# Reshaping a nanobody against an XRE-family regulator

The target is a DNA-binding transcriptional regulator from Roseobacteraceae with an XRE-family helix-turn-helix domain. Its site includes helical residues K11, W12, D18, E21, L22, S46, A47, K50 and A51, and loop residues G13, V14 and E53.

Target sequence: MRVKIAELRKKWGVSQSDLAELIGVSRPYLAQIENGTRSLSVVRQSAIAKALEIDPSDLIDFDAPDQDDEKYLIQSFRRLKPEQRKEWLDLARVATGIAQDKND

Starting nanobody: QVQLVESGGGLVQAGGSLRLSCAASRRLSDLYAIAWFRQAPGKEREFVAKISISSGSTTYGDSVKGRFTISRDKGKNTVYLQMDSLKPEDTAVYYCAAMEIIESGGLRVLKRYWGQGTQVTVSS

A model of the two together, with the target as the first chain:
Amino acid sequence: MRVKIAELRKKWGVSQSDLAELIGVSRPYLAQIENGTRSLSVVRQSAIAKALEIDPSDLIDFDAPDQDDEKYLIQSFRRLKPEQRKEWLDLARVATGIAQDKND
Amino acid sequence: QVQLVESGGGLVQAGGSLRLSCAASRRLSDLYAIAWFRQAPGKEREFVAKISISSGSTTYGDSVKGRFTISRDKGKNTVYLQMDSLKPEDTAVYYCAAMEIIESGGLRVLKRYWGQGTQVTVSS
Repeated sequence: MRVKIAELRKKWGVSQSDLAELIGVSRPYLAQIENGTRSLSVVRQSAIAKALEIDPSDLIDFDAPDQDDEKYLIQSFRRLKPEQRKEWLDLARVATGIAQDKND
Repeated sequence: QVQLVESGGGLVQAGGSLRLSCAASRRLSDLYAIAWFRQAPGKEREFVAKISISSGSTTYGDSVKGRFTISRDKGKNTVYLQMDSLKPEDTAVYYCAAMEIIESGGLRVLKRYWGQGTQVTVSS
């Protein structure tokens, strides 16, 4: 899955160097995120979205329509291995601040 | 809180040239960048050109590279867009935008302020 960072920043006249400076990373680091060879952390996703004044979800190119994003997330989660599911839950906790305490 | 006034728009024949001006209400040194965007009827606003205030570096949209030049006047709060080899497809309302970096919630945000726009019409 490739992120839409380059498309969105170009739409608003933000060079790769500009965006790297705004979010406090090197240009090569951002290039790796843009071409998909480096993962996009939740912290970096938030910083990029803030810098561009867009919704963080706009950075990800999903195949499903936005109105069905919850269904897509649930289906995707169910296909993950157990260790990957834990990583997704940690990501959601950080992004939302919601503590999951059902069986802890 | 930046007020921007565009000028220099008008009607020009294809192949001709036009120079747009953008005057800012504040010193340019307080800004991150000045950019030009355009919007044709029924289309989304499109990036045209940007000049970074601190470095002077410029960026252009693919459709205008080699034909348009953005510049600033040293000692004035004015940015120019020189438009050469104009095509009917360049017909649009051209907007000047000021870009300022502000901090919000511990993150840096690129805030954009828009002028009212100036019409450019390129006839064949």

All structures and outcomes here are computed, and none has been tested experimentally. Numbering is sequential along each chain.

Initially, the binder's framework meets target K11, W12 and G13, while its Y32 (CDR1) and K50 (CDR2) engage target D18. Binder positions 100 to 112 lie in CDR3, which supplies the remaining contacts. Each candidate changes the template, the best binder so far.

## K50H + R112K

What happens with histidine at 50 and lysine at 112? Predicted binding is weaker, with no reliable pose. Binder K50 had a salt bridge to target D18, which mostly neutral histidine would probably lose. R112 lay against target W12, hydrogen-bonded to the L52 backbone and paired with E53. Either change could be responsible.

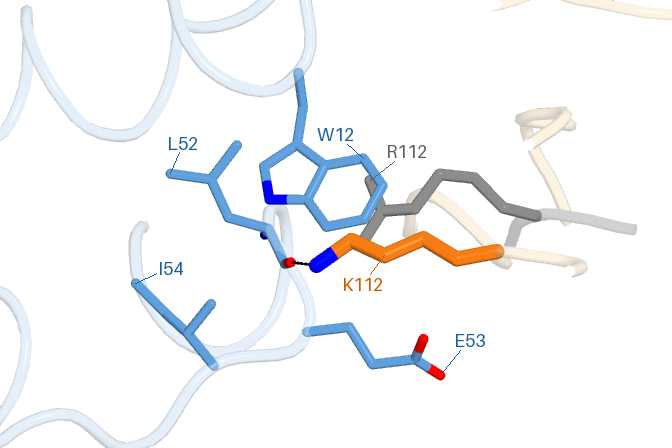
R112K near target W12, L52 and E53, with the old side chain gray, the new one orange and the target blue. Only one of the repeated predictions is pictured each time, with dashes for its possible hydrogen bonds; the text goes by what most predictions agree on, which may be fewer bonds.

## L31I + L107G

Does replacing these leucines matter? Predicted affinity hardly moves. Position 31, in CDR1, has no lasting contact either way. L107 rested on target A47 and K50, whereas glycine only grazes K50, so that packing seems dispensable in this template.

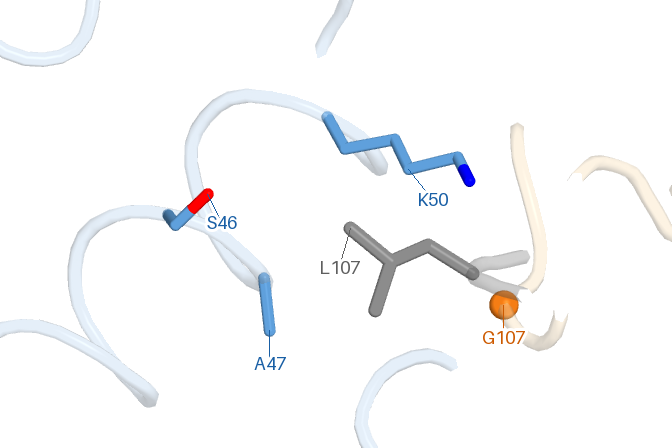
L107G beside target S46, A47 and K50.

## R108L + L110E

How does this pair fare? Predicted affinity is lower, and the placement is uncertain. Both original residues touched target L22, and R108 also hydrogen-bonded to the target's E21 backbone. Putting glutamate beside a hydrophobic leucine may be costly, though the changes are not separated.

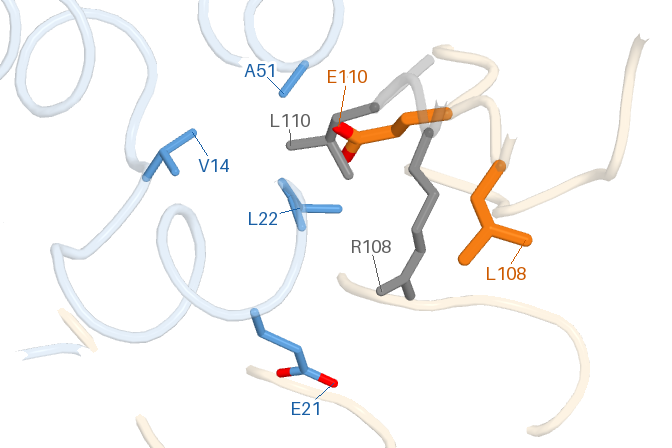
R108L + L110E overlaid on the earlier pose, near target E21, L22 and A51.

## L107Y + R108K

What about tyrosine at 107 and lysine at 108? Predicted binding is stronger, and this becomes the template. Y107 covers target A47 and K50, perhaps more fully than leucine did. K108 still touches target L22 but lacks the bond to E21. Binder K50 also leaves target G13, and V109 leaves target K50, so the contacts alone do not explain the gain.

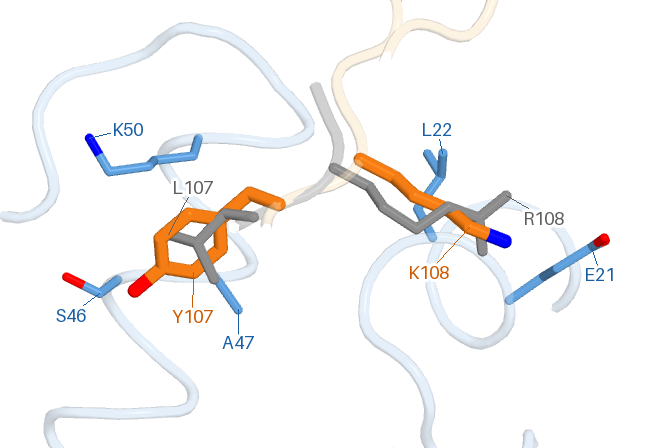
L107Y + R108K with target E21, L22, A47 and K50.

## Y32G + Y107S

What follows when both tyrosines shrink? Predicted binding is much weaker, with no dependable pose. Y32 had packed against and hydrogen-bonded to target D18, and Y107 had covered A47 and K50. Removing both rings may cost too much contact surface at once.

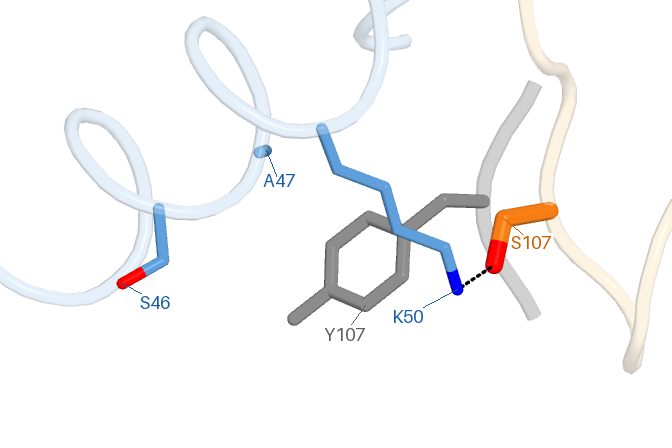
Y107S beside target S46, A47 and K50.

## K108D + R112G

And replacing these two positive residues? Predicted affinity falls sharply, and no clear pose emerges. Aspartate at 108 could be repelled by target E21, while glycine at 112 has no side chain to offer target W12 or E53.

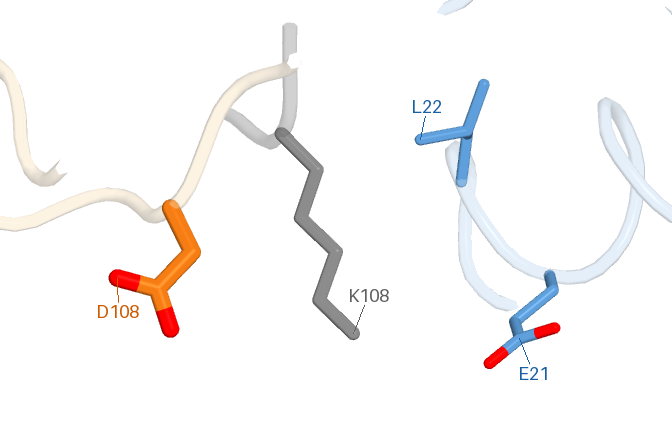
K108D overlaid on the earlier pose, near target E21 and L22.

## Y32N + V109I + L110G

Where do these three changes lead? Predicted affinity is higher, giving a new template. N32 lets go of target D18. Position 109 shifts from target E53 to K50, and the backbone hydrogen bond at 110 moves from target A51 to K50. Binder R112 gains a backbone bond to target E53 as K111 loses its salt bridge there. Flexible glycine may let the loop resettle, but no change is tested alone.

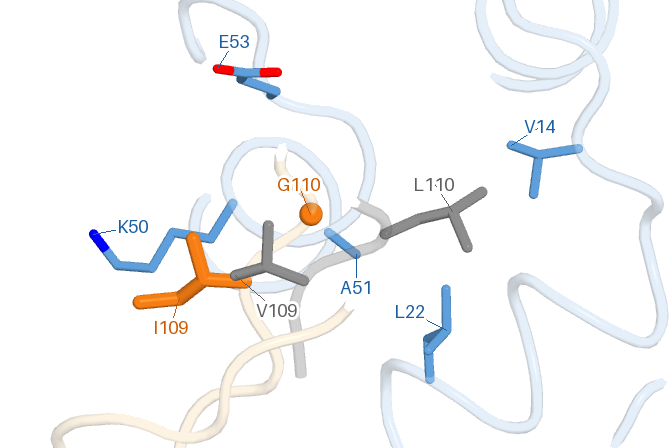
V109I + L110G among target L22, K50, A51 and E53.

## N32Y + R112Y

What do tyrosines at 32 and 112 do? Predicted binding is far weaker, without a trustworthy pose. N32 had no stable contact, whereas R112 touched target W12 and bonded to the L52 and E53 backbone. This loop arrangement may depend on arginine's reach and hydrogen-bond donors.

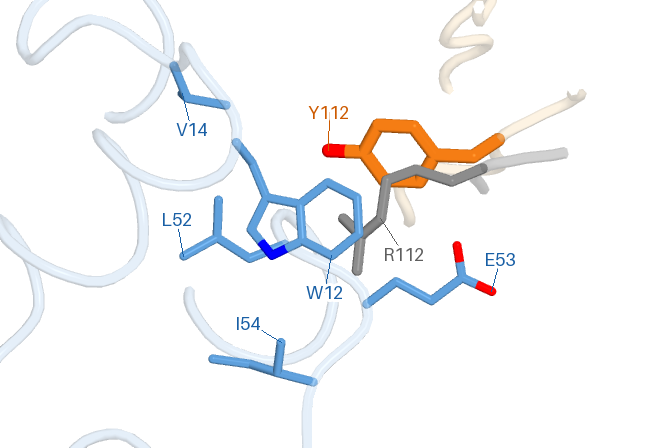
R112Y near target W12, L52 and E53.

## N32Y + I101V + G110M

How does this trio compare? Predicted affinity is about level, so the template stays. Y32 regains target D18, and V101 touches target L22 as isoleucine did. M110 adds packing on L22 and returns the backbone bond to target A51. Binder I109 and K111 engage target E53, while R112 loses a backbone bond to it. The gains and losses may cancel.

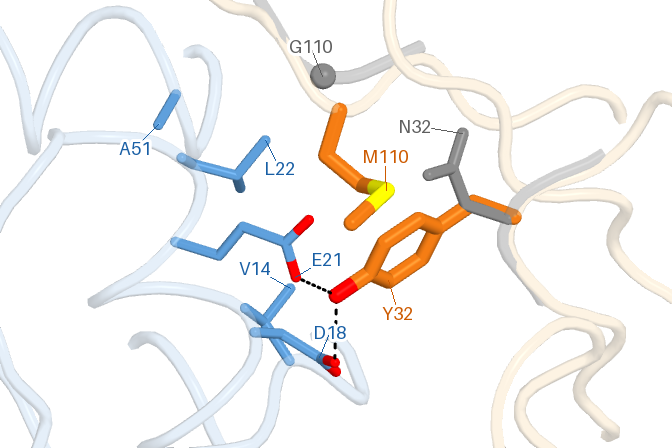
N32Y + G110M near target D18, L22 and A51, with the old binder overlaid on the new pose.

## I101V + R112Y

What if valine at 101 accompanies tyrosine at 112? Predicted affinity is much lower, and the pose is unresolved. Valine has just maintained the contact with target L22, so losing arginine's bonds around target L52 and E53 is the likelier cause.

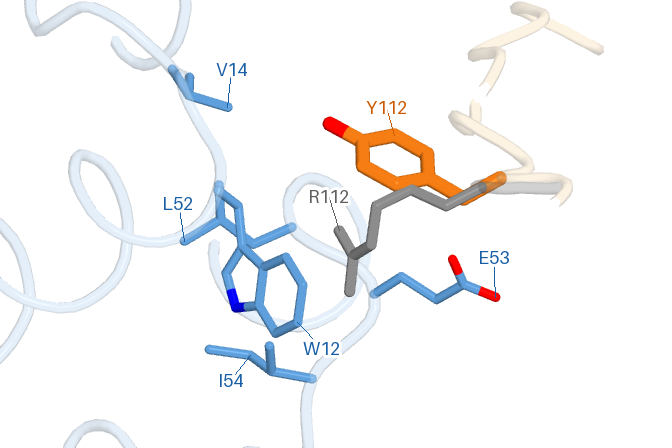
R112Y overlaid on the earlier pose, near target W12, L52 and E53.

## Y107L + G110A

What comes of leucine at 107 and alanine at 110? Predicted binding weakens greatly, leaving no reliable placement. Y107 had spanned target S46, A47 and K50, and G110 had bonded to that lysine's backbone. Leucine was workable earlier, so perhaps this arrangement needs the ring, or alanine restricts the backbone without reaching target L22.

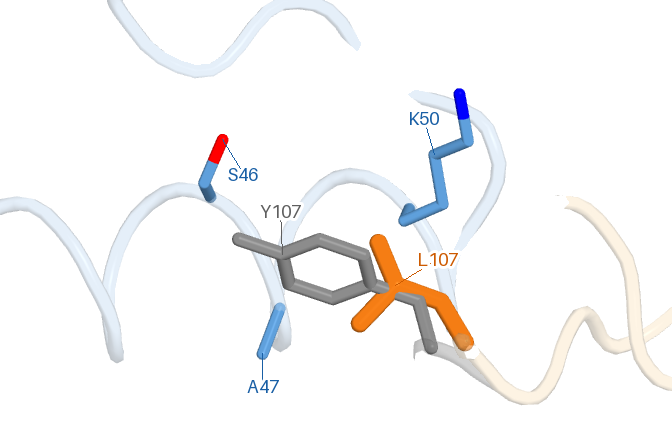
Y107L beside target S46, A47 and K50.

## I109V + G110M

How do valine and methionine do here? Predicted binding is essentially unchanged, and neither is kept. V109 touches target E53 instead of K50. M110 lies against target V14, D18 and L22 and bonds to the A51 backbone. Again K111 pairs with target E53 while R112 loses a backbone bond, suggesting two comparable arrangements of the loop.

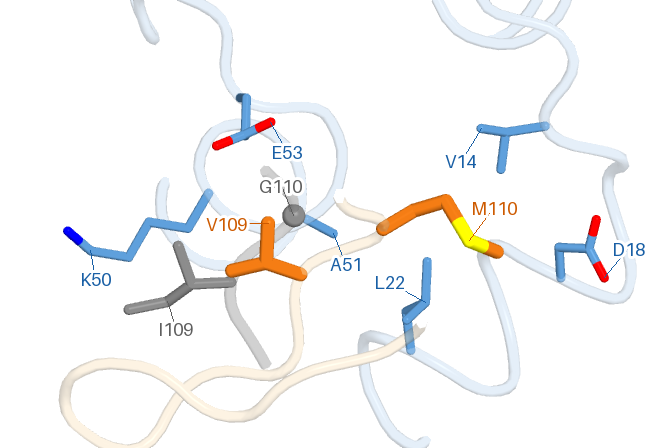
I109V + G110M among target V14, D18, L22, A51 and E53.

## N32Y + I109V + R112Y

What does this combination bring? Predicted affinity drops steeply, with no settled pose. Y32 and V109 have each appeared in well-placed candidates, which points toward the loss of R112's hold on target L52 and E53.

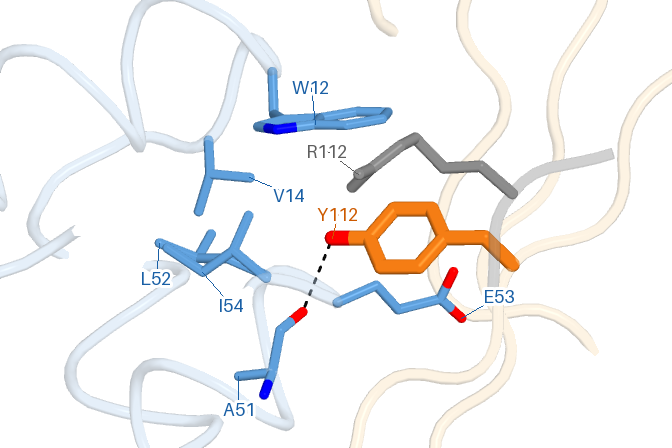
R112Y near target W12, A51, L52 and E53.

## I109V + R112Y

And the same changes with N32 left alone? Predicted binding is again far weaker than the template's, and the pose is uncertain. The loss occurs with either residue at 32, consistent with this template relying on R112.

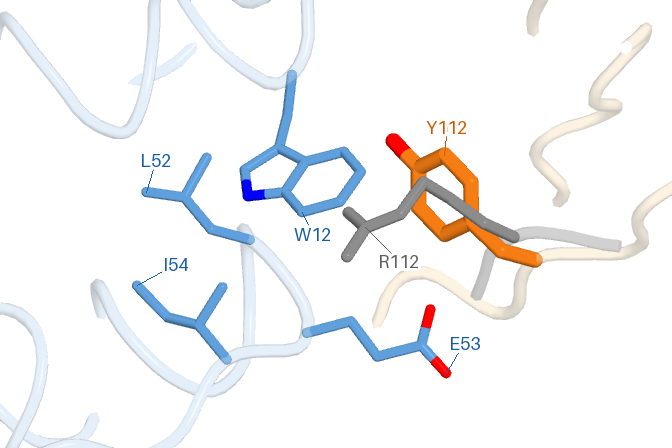
R112Y superimposed on the earlier pose, beside target W12, L52 and E53.

## Y107N + R112K

What about asparagine at 107 and lysine at 112? Predicted affinity is far lower, with no convincing pose. Asparagine offers less surface to target A47 and K50. Lysine keeps the charge but lacks arginine's flat, branched tip, so charge alone may not suffice near target L52 and E53.

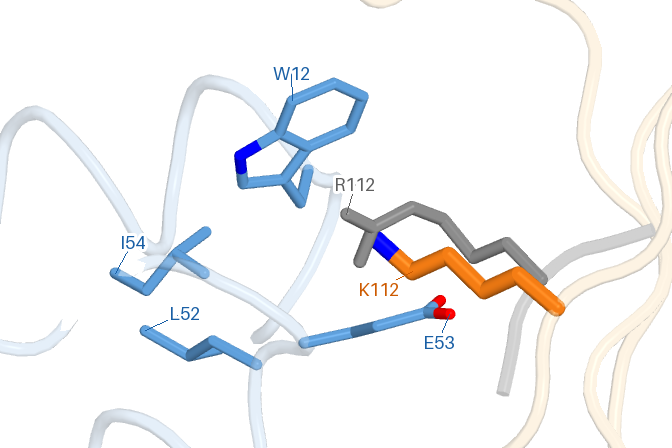
R112K overlaid on the earlier pose, near target W12, L52 and E53.

## Y107G + R112S

How do glycine and serine fare at those positions? Predicted binding is much weaker, and no pose stands out. Glycine removes the ring from target S46, A47 and K50, while serine is probably too short to reach target W12. Their separate costs are unknown.

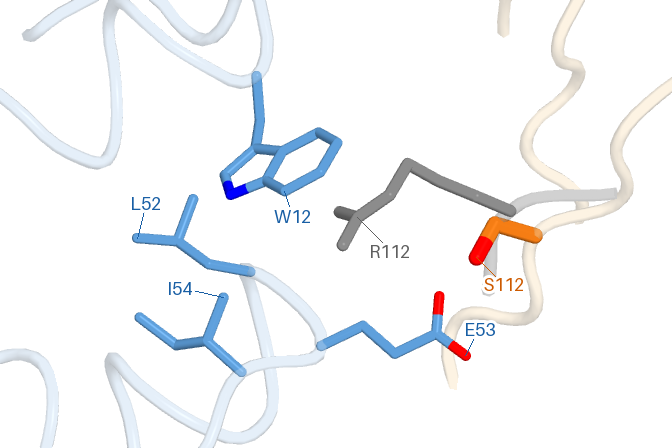
R112S overlaid on the earlier pose, near target W12, L52 and E53.

## N32Y + E100D

What does aspartate at 100 do alongside tyrosine at 32? Predicted binding is stronger, and both enter the template. Y32 now rests on target L22, and binder K50 returns to target G13. Position 100 has no lasting target contact before or after. Its shorter side chain might influence loop shape, but its contribution is not isolated.

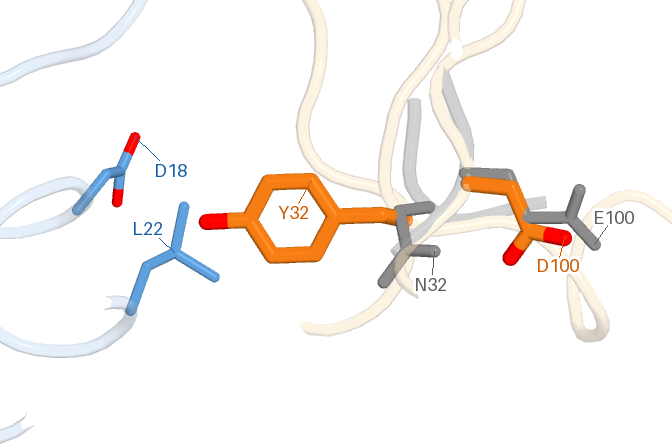
N32Y + E100D with target D18 and L22.

## G110M + R112Y

What happens with methionine at 110 and tyrosine at 112? Predicted affinity is higher, and both are kept. M110 touches target L22 and moves the backbone bond from target K50 to A51. Y112 gives up arginine's links to target L52 and E53, but lies against W12 and hydrogen-bonds to its backbone. Binder Y32 returns from target L22 to D18, and I109 meets target E53. Contacts of binder K50 with target G13, and Y107 with S46, loosen.

Every earlier Y112 candidate had G110 and E100, so methionine, aspartate or both may create a setting that suits the ring.

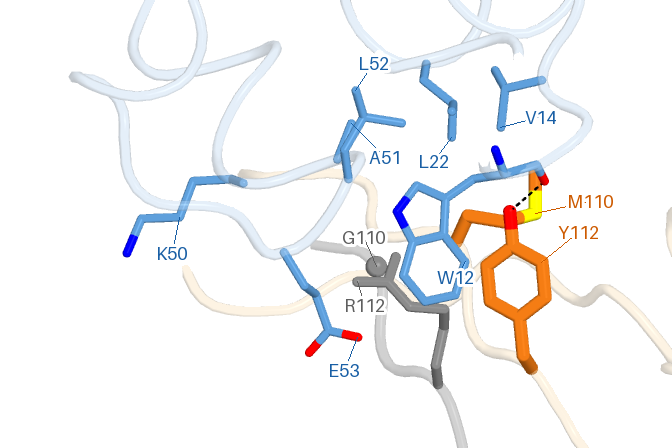
G110M + R112Y among target W12, L22, A51, L52 and E53.

## The best design and what the predictions favor

The best design carries E100D + L107Y + R108K + V109I + L110M + R112Y. Its predicted binding is far stronger than the starting nanobody's, with moderate confidence in the interface.

Final sequence: QVQLVESGGGLVQAGGSLRLSCAASRRLSDLYAIAWFRQAPGKEREFVAKISISSGSTTYGDSVKGRFTISRDKGKNTVYLQMDSLKPEDTAVYYCAAMDIIESGGYKIMKYYWGQGTQVTVSS

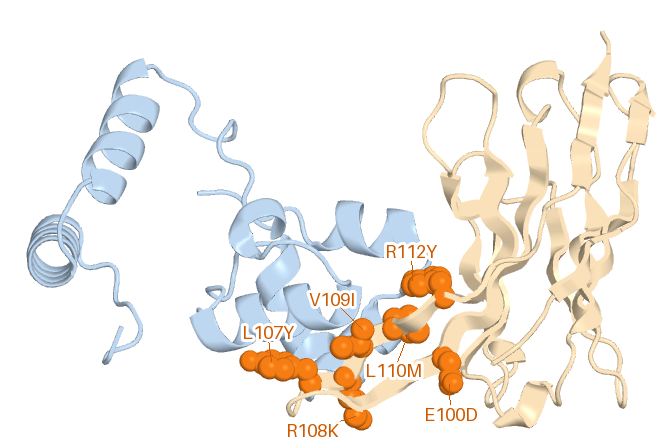
The final complex, with the target pale blue, the binder pale orange and the changed side chains as orange spheres.

The predictions favor covering target W12 with binder F37 and Y112, and target L22 with nonpolar parts of I101, K108 and M110. Tyrosine suits 107, over target A47 and K50, and the backbone at 110 bonds to target A51. Complementary charges surround this packing: binder E44 with target K11, binder K50 with target D18, and binder K111 with target E53. Y32 adds a hydrogen bond to target D18, though a design without it also fared well.

The predictions argue against acidic residues at 108 or 110, lysine or small residues at 112, and shrinking Y107, although each was tried only alongside other changes. Above all, they favor choosing 112 with the rest of the loop: arginine when 110 is glycine, and tyrosine only in the company of M110 and D100.